Binder recognition of a FlgN family protein

A phenylalanine lies on a long helix of the target, a FlgN family protein from Kyrpidia, with leucines to one side and polar residues to the other. The starting design, a 94-residue minibinder with three helices, covers it and lays its first two helices along the surrounding surface. All structures and binding effects described here are predicted by a model, and none is an experimental observation.

Target sequence: MSLDKEGLLAVLHTQQGLLKRMSDLGEDILRAAGEEDAVQRVMTLSDTRKEVFEQLREVMSPEDLRLAALLDHPDPEIRDAAGQVKDQFEAVMEQDRRLQQTFVNLLGKVGDTLLGLQQSLKVEKTYRQGGGTPDGVFFDRRR

Starting binder: LFSFEARFYLFNALDEGLKAVSFLAEVAEEAEEEEEEDEEERRERKVERAAELWRDLSSLARRMQDDDDEDAVEEFYRALRGAAEKFPRRLPSA

Modelled complex:
């Protein structure tokens, strides 16, 4: 443990900022999903949130147990900062469930539209085929 | 006990999923707005391909929504990436 206190607090503040930004973007996505221009806004926000996620991933190593150790650090200022990172991470995970529900809801709306289009295309195809059948065969006549 | 990398994959998969759903919504809106009859076969094919992707995503989304199945999350992520690579984000002339 050779990082000095200033270095540890700088890392924790960076993690806090990135997690807060992910949370703010997540709320923006939830709000945008209910708007008429949802497609373009959700795509833009999702791309931005993905970039923030990649920056956070660089700061939080998968093999790094630093946060767990910092939560038990003897310095109370470092413990408090680590606690806030943990709390923000948990808040982002809780928001993730709401984003999943938003995804399911948007998928449902798209599904309704696609099923309606498929049925319209089937009706058009059947009507065209039925209308093109010569009257000489006499089945499929609806007159 | 909890893995940051597994959660980062989940966040990434969710963001890609929202992007794919938005792409599907765009395809559906374009298909609704097309009125030219000589483009009917292209419209029908586009709608059929979108419906196939929609069914695959819906099945995976339900598994993902049912409780922390990390295998379902990884399958969902893989399915989204495959779909995104096969469907252009914009079909300017199709």
């Amino acid at each position: 443990m050779s990082l000095d206190k200033e270095g540890l607090l700088a890392v924790l503040h960076t993690q806090q900022g990135l997690l807060k930004r992910m949370s703010d973007l997540g709320e923006d996505i939830l709000r945008a999903a209910g708007e008429e221009d949802a497609v373009q806004r959700v795509m833009t926000l999702s791309d931005t949130r993905k970039e923030v996620f990649e920056q956070l991933r660089e700061v939080m190593s998968p093999e790094d147990l630093r946060l767990a150790a910092l939560l038990d650090h003897p310095d109370p200022e470092i413990r408090d900062a680590a606690g806030q990172v943990k709390d923000q991470f948990e808040a982002v995970m809780e928001q993730d469930r709401r984003l999943q529900q938003t995804f399911v809801n948007l998928l449902g709306k798209v599904g309704d539209t696609l099923l309606g289009l498929q049925q319209s295309l089937k009706v058009e195809k059947t009507y065209r085929q039925g209308g093109g059948t010569p009257d000489g065969v006499f089945f499929d006549r609806r007159r | 006990l909890f893995s940051f990398e597994a959660r980062f994959y989940l966040f990434n998969a969710l963001d890609e999923g929202l992007k794919a759903v938005s792409f599907l919504a765009e395809v559906a809106e374009e298909a609704e707005e097309e009125e030219e009859e000589d483009e009917e076969e292209r419209r029908e094919r586009k709608v059929e391909r979108a419906a196939e992707l929609w069914r695959d995503l819906s099945s995976l989304a339900r598994r993902m929504q049912d409780d922390d199945d990390e295998d379902a999350v990884e399958e969902f992520y893989r399915a989204l990436r495959g779909a995104a690579e096969k469907f252009p984000r914009r079909l300017p002339s199709a």

Mutations are always in the binder. Each design is built on and compared with the current lead, initially the starting binder.

The first design carries Ala28Ile, in helix 1, where alanine rests against target Thr113 and Leu114. It is predicted to bind better and becomes the current lead. Isoleucine keeps those partners and adds target Val110, probably filling hydrophobic space that a methyl group leaves open.

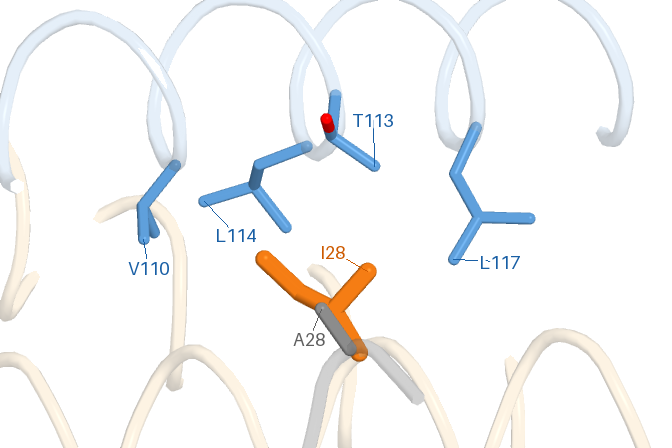
Ala28Ile beside target Val110, Thr113, Leu114 and Leu117, with the old side chain gray, the new one orange and target residues blue. Only one of the repeated predictions is pictured each time, with dashes for its possible hydrogen bonds; the text follows the consensus of the predictions, so the two can differ.

Ala25Glu, one turn earlier, replaces an alanine that only grazes target Val39 and Val110. Predicted binding is stronger, and the mutation is kept. Glutamate lies against both valines, presumably through its methylene groups. Farther away, binder Arg7 gains a salt bridge to target Asp96, so the benefit may not be wholly local.

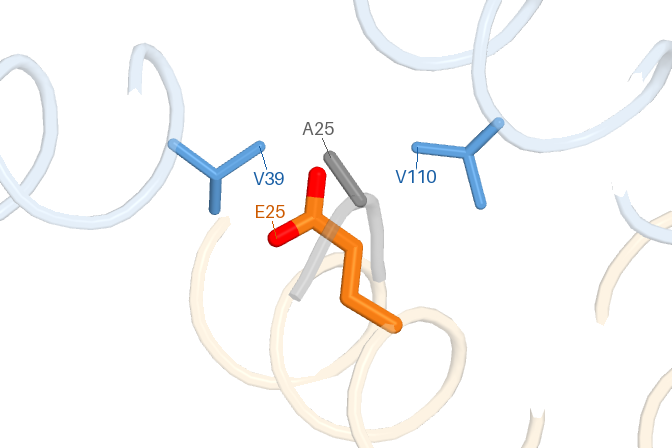
Ala25Glu with target Val39 and Val110.

Glu25Phe+Glu37Asn+Met64Glu alters that glutamate, another that brushes target Arg128, and a methionine resting on target Gln100. The design underperforms in silico and is set aside. Phe25 adds target Leu106, Glu64 hydrogen-bonds to Gln100 and Asn37 has no lasting partner, while the Arg7 salt bridge disappears. No single mutation can be blamed.

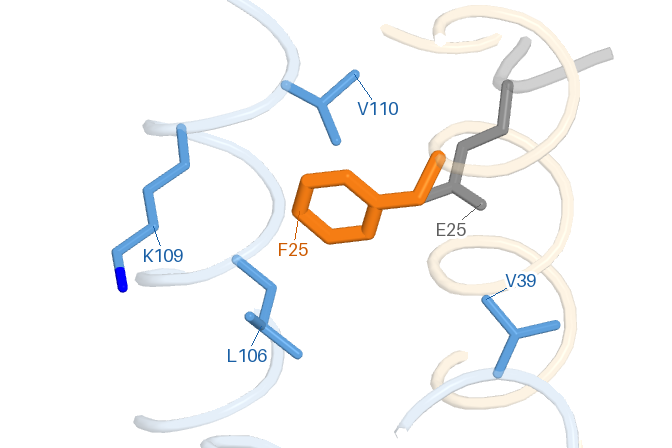
Glu25Phe with target Val39, Leu106, Lys109 and Val110.

Glu5Ile changes a helix 1 residue with no steady partner in the current lead. The result is expected to be a weaker binder. Isoleucine meets target Asp64, a poor match for a hydrocarbon, and binder Phe4 and Arg7 leave target Phe53; either may contribute.

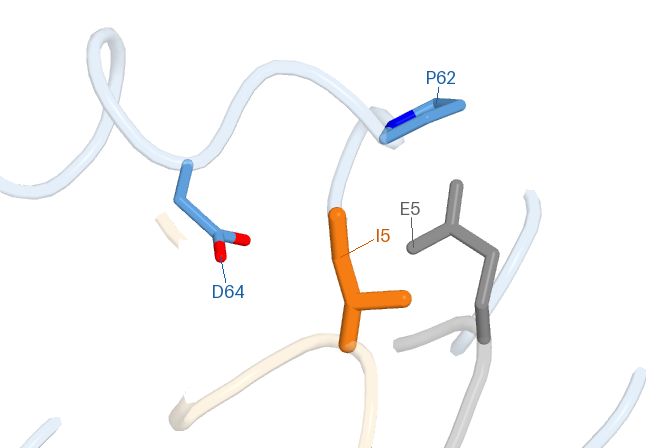
Glu5Ile near target Pro62 and Asp64.

In Phe4Tyr+Leu24Met+Glu25Gln, the outgoing Phe4 contacts target Phe53, Arg57 and Met60, Leu24 contacts target Val110, and Glu25 lies on target Val39 and Val110. This design is predicted to bind far worse. Tyr4 retains only Arg57, and Gln25 hardly reaches the valines, although Met24 adds target Leu114. Looser packing at separate sites is a plausible cause.

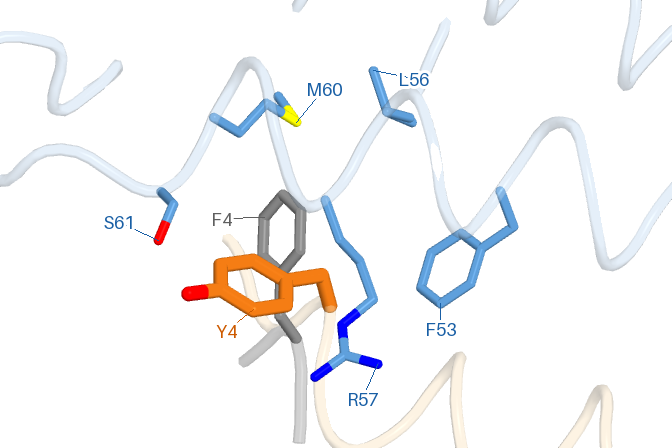
Phe4Tyr among target Phe53, Leu56, Arg57, Met60 and Ser61.

Tyr9Asp replaces a helix 1 tyrosine that has no regular contact with the target. Predicted binding is weaker. Aspartate has none either, but binder Phe4 and Arg7 lose target Phe53. Aspartate is a poor helix former and may unsettle this segment.

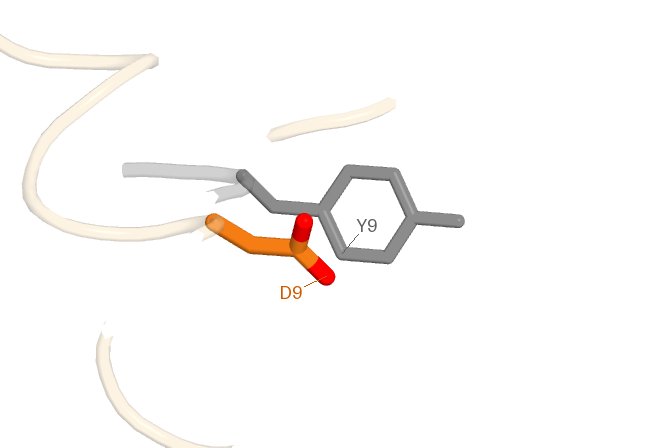
Tyr9Asp, with no target residue close enough to draw.

Ile28Val shortens the side chain lying on target Thr113 and Leu114 by one carbon. It underperforms the current lead in silico. Valine keeps the same partners but probably fills the space less well, consistent with isoleucine's advantage over alanine.

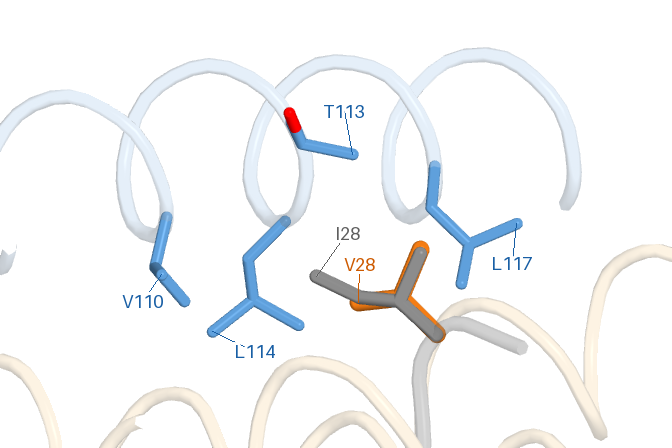
Ile28Val with target Val110, Thr113, Leu114 and Leu117.

Phe8Leu+Ala20His+Asp66Glu changes a phenylalanine now resting on target Glu54 and two residues without steady partners. The design is expected to be a stronger binder, and all three mutations pass into the current lead. Leu8 settles on target Phe53, and binder Phe4 gains target Leu56, while His20 and Glu66 stay off the interface. A better hydrophobic fit around Phe53 is a reasonable inference, though the mutations are not tested separately.

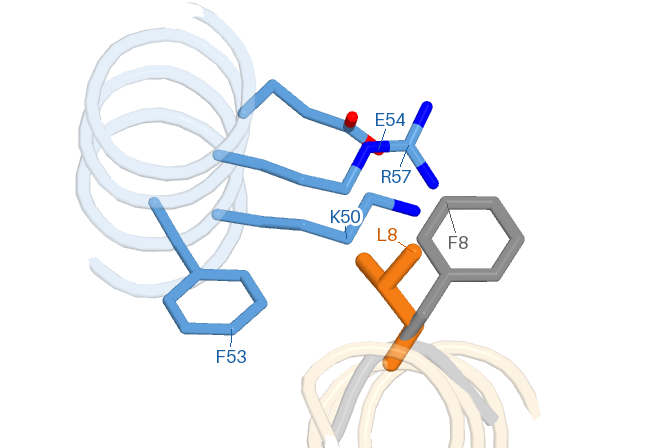
Phe8Leu with target Lys50, Phe53, Glu54 and Arg57.

Asp15Asn neutralizes a helix 1 carboxylate close to the like charge of target Asp47. It is predicted to bind worse. Asparagine hydrogen-bonds to target Ser46 and touches target Lys50, which does not explain the decline. The negative charge may be useful near target Arg49, its salt-bridge partner in the starting design.

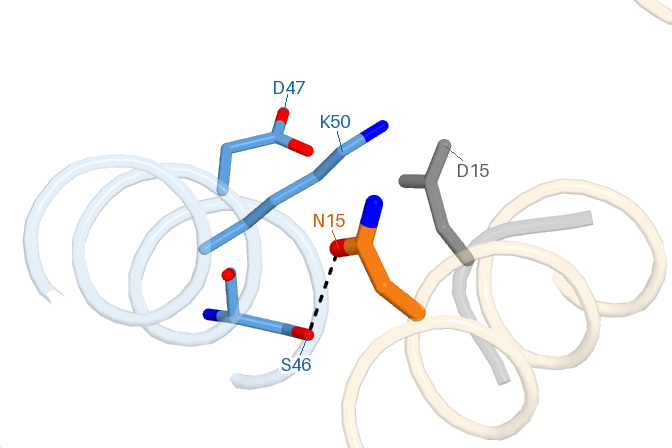
Asp15Asn with target Ser46, Asp47 and Lys50.

Glu40Gln, in helix 2, replaces a glutamate that forms a salt bridge with target Arg128. Predicted binding is essentially unchanged, and the current lead stays. Glutamine only skims target Leu121, Glu124 and Arg128, suggesting that this peripheral ion pair contributes little.

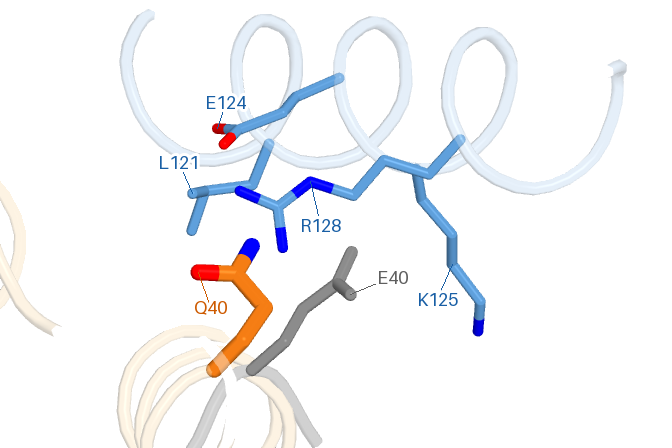
Glu40Gln near target Leu121, Glu124, Lys125 and Arg128.

Tyr9Asp returns, now in the lead containing Leu8, where the tyrosine still has no steady target partner. Again a weaker binder is expected. Aspartate makes no contact, and binder Phe4 loses target Leu56, supporting an indirect effect through helix 1.

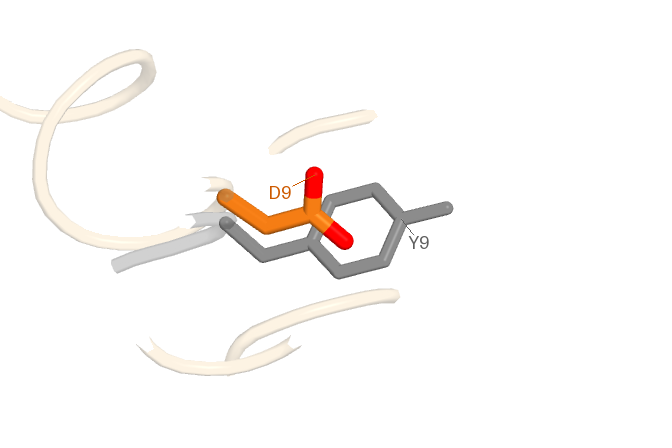
Tyr9Asp in the lead containing Leu8, with no target residue in drawing range.

Asn12Leu+Asp15Asn+Tyr77Arg replaces an asparagine hydrogen-bonded to target Lys50, the aspartate near target Asp47, and a helix 3 tyrosine off the interface. Predicted binding is much weaker. Leu12 touches Lys50 but cannot hydrogen-bond through its side chain, Asn15 again bonds to target Ser46, and Arg77 finds no partner. Since Asp15Asn alone does less harm, one or both of the others probably add to it.

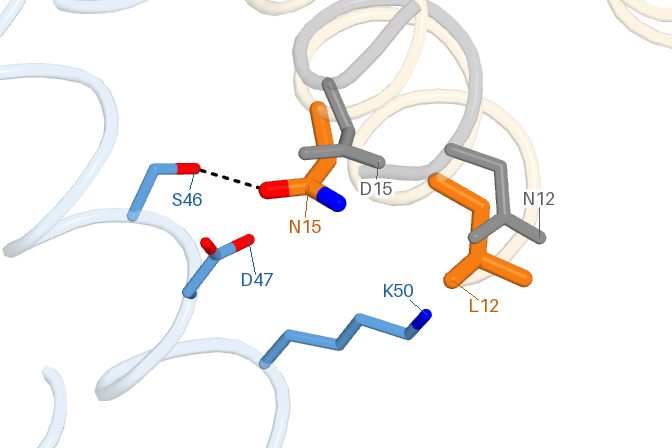
Asn12Leu and Asp15Asn with target Ser46, Asp47 and Lys50.

Lys19Ile changes a helix 1 lysine that lightly touches target Met43. The design underperforms by a wide margin in silico. Isoleucine presses on target Ser46 and Asp47, the binder shifts, and its Phe4 loses target Phe53, Leu56 and Arg57. A branched hydrocarbon seems ill suited to this polar spot, where lysine pairs with Asp47 in the starting design.

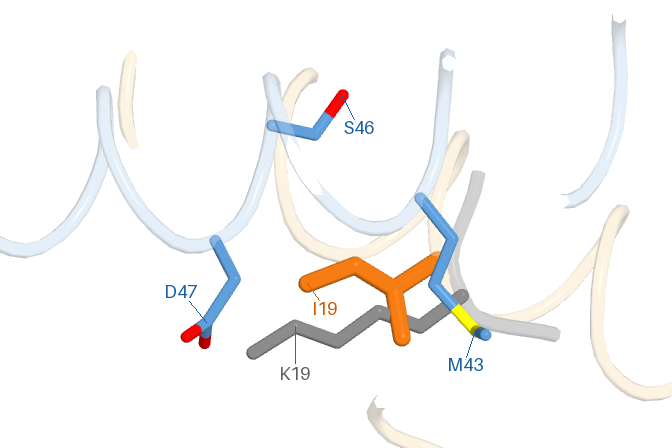
Lys19Ile with target Met43, Ser46 and Asp47, the old binder laid onto the new pose.

Leu14Lys puts a charge in place of a helix 1 leucine lying against target Gln100 and Phe103. It is predicted to bind far worse. Lysine keeps Gln100 and forms a salt bridge with target Asp96, but gives up Phe103, and binder Phe4 again loses partners. The ion pair apparently cannot repay the lost hydrophobic packing.

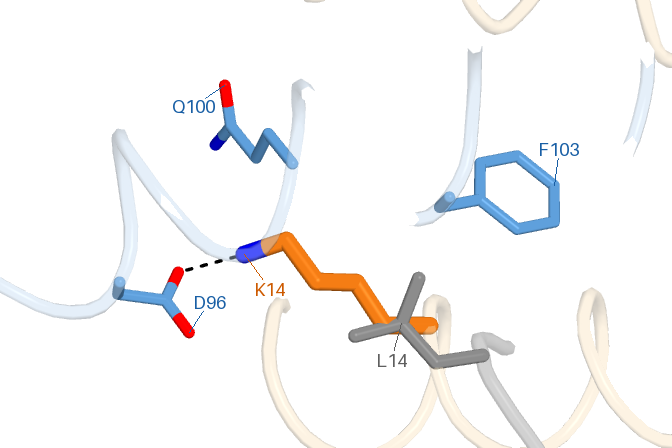
Leu14Lys with target Asp96, Gln100 and Phe103.

Leu1Glu+Phe4Tyr+Leu57Ile alters the terminal leucine on target Leu67, the phenylalanine among target Phe53, Leu56, Arg57, Met60 and Phe89, and a helix 2 leucine on target Leu107. The design performs about equally in silico and is not adopted. Glu1 loses contact, Tyr4 keeps Phe53, Arg57 and Met60, and Ile57 keeps Leu107. Tyrosine can thus be tolerated in this setting, and may not be what hurts the earlier combination containing it.

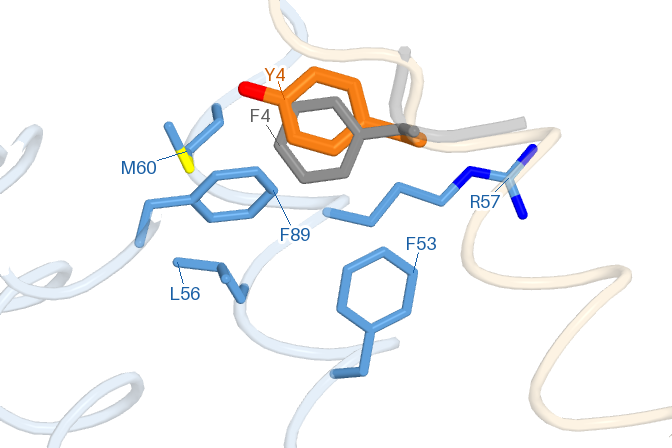
Phe4Tyr with target Phe53, Leu56, Arg57, Met60 and Phe89.

In Phe2Ile+Glu25Val+Met64Tyr, the original Phe2 lies on target Phe89 and Met93, Glu25 on target Val39, and Met64 on target Gln100. A much weaker binder is expected. Ile2 keeps its partners and Val25 adds target Val110, whereas Tyr64 has no steady contact. Losing Gln100 or shrinking position 2 could matter, but the effects cannot be separated.

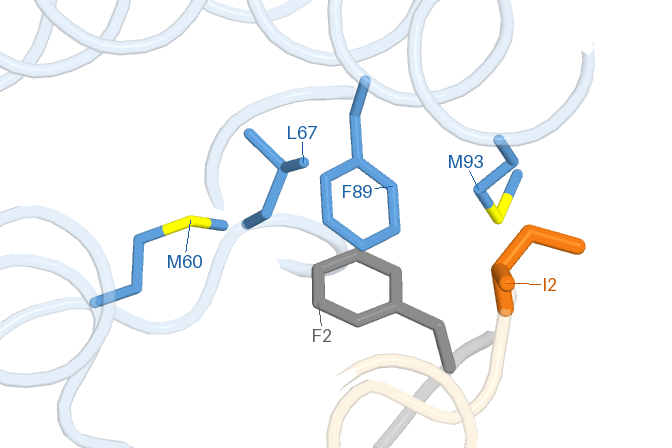
Phe2Ile with target Met60, Leu67, Phe89 and Met93.

Arg43Lys swaps a helix 2 arginine that touches target Leu121, pairs with target Glu124 and sits near target Arg128. Predicted binding stays about level, so arginine remains. Lysine keeps only Leu121, and the lost attraction may be offset by relief from the like charge.

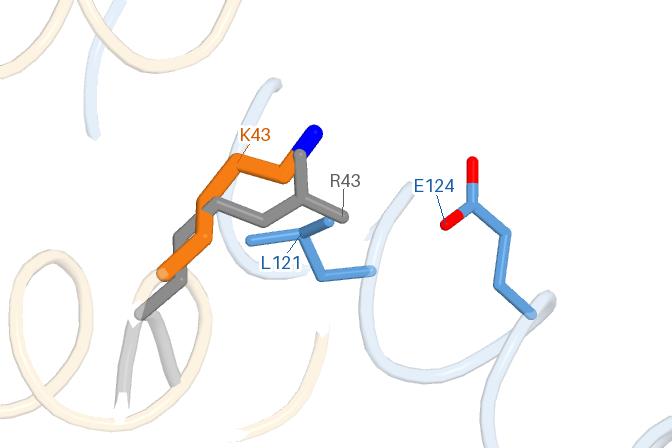
Arg43Lys with target Leu121 and Glu124.

Gly17Ala adds a methyl group where helix 1 just brushes target Phe103. The design is predicted to bind much worse. Alanine contacts the ring, but binder Leu18 loses it and binder Val21 loses target Leu107. Although alanine usually favors helices, even a methyl seems to wedge these surfaces apart.

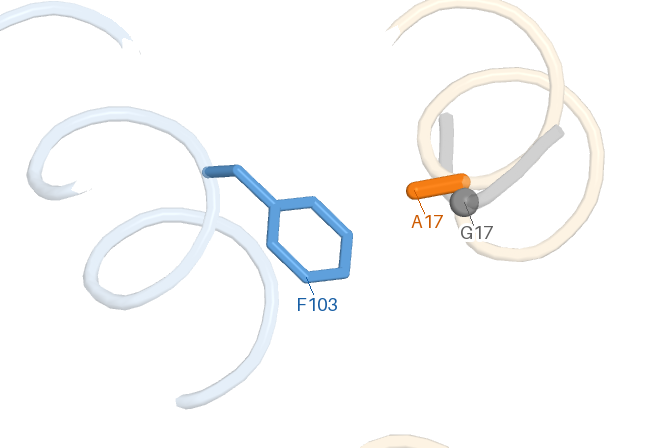
Gly17Ala with target Phe103.

Gly17Glu places a longer, charged side chain at the same glycine beside target Phe103. Predicted binding is far weaker than for the current lead. Glutamate meets the ring, while binder Phe4 loses target Phe53 and Leu56, and binder Asn12 loses its bond to target Lys50. Both substitutions suggest there is no room for a side chain.

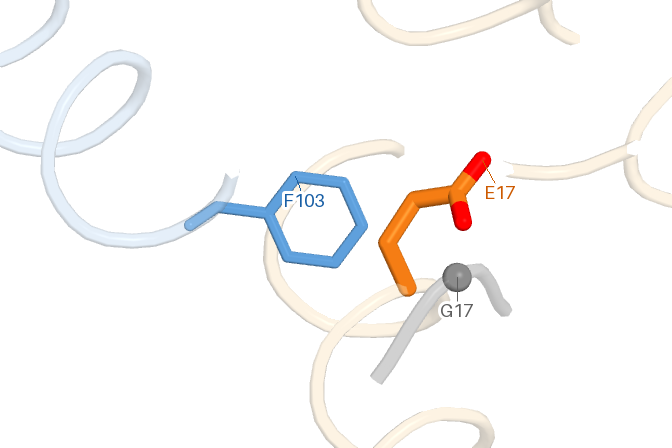
Gly17Glu with target Phe103.

The best design overall carries Phe8Leu+Ala20His+Ala25Glu+Ile28 in place of Ala28, together with Asp66Glu. It is predicted to bind far better than the starting binder, and its modelled interface is confident.

Final binder: LFSFEARLYLFNALDEGLKHVSFLEEVIEEAEEEEEEDEEERRERKVERAAELWRDLSSLARRMQEDDDEDAVEEFYRALRGAAEKFPRRLPSA

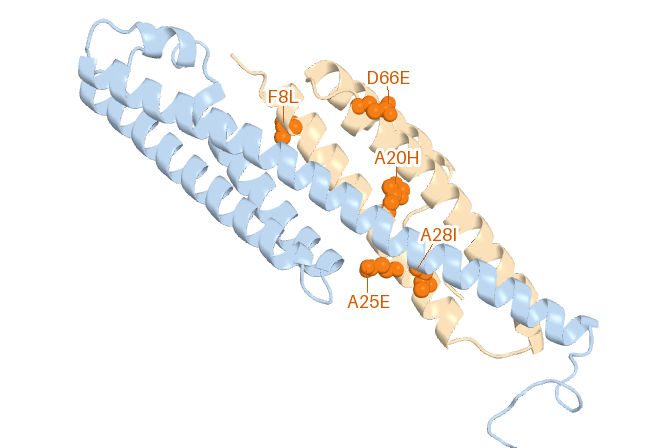
The final complex, target pale blue and binder pale orange, with side chains that differ from the start as orange spheres.

The predictions favor a closely fitted, largely hydrophobic face on helix 1. Target Phe103 is best met by glycine at binder position 17, surrounded by Leu14, Leu18 and Val21. Beside target Thr113, Leu114 and Leu117, position 28 prefers isoleucine to smaller residues, and position 25 prefers glutamate to alanine against target Val39. Binder Phe4, Leu8 and Phe11 cover target Phe53, and Phe4 loses contacts in many weaker designs. On helix 2, Trp54 hydrogen-bonds to the backbone of target Leu107, though its importance is untested.

The predictions also favor keeping binder Glu5, Asp15 and Lys19 charged and leaving Tyr9 in place, whereas the salt bridges of Glu40 and Arg43 each appear dispensable. They argue against any side chain at position 17, a charge at 14, isoleucine at 5 or 19, and aspartate at 9. A new contact is of little predicted value when it costs the packing around target Phe53 or Phe103.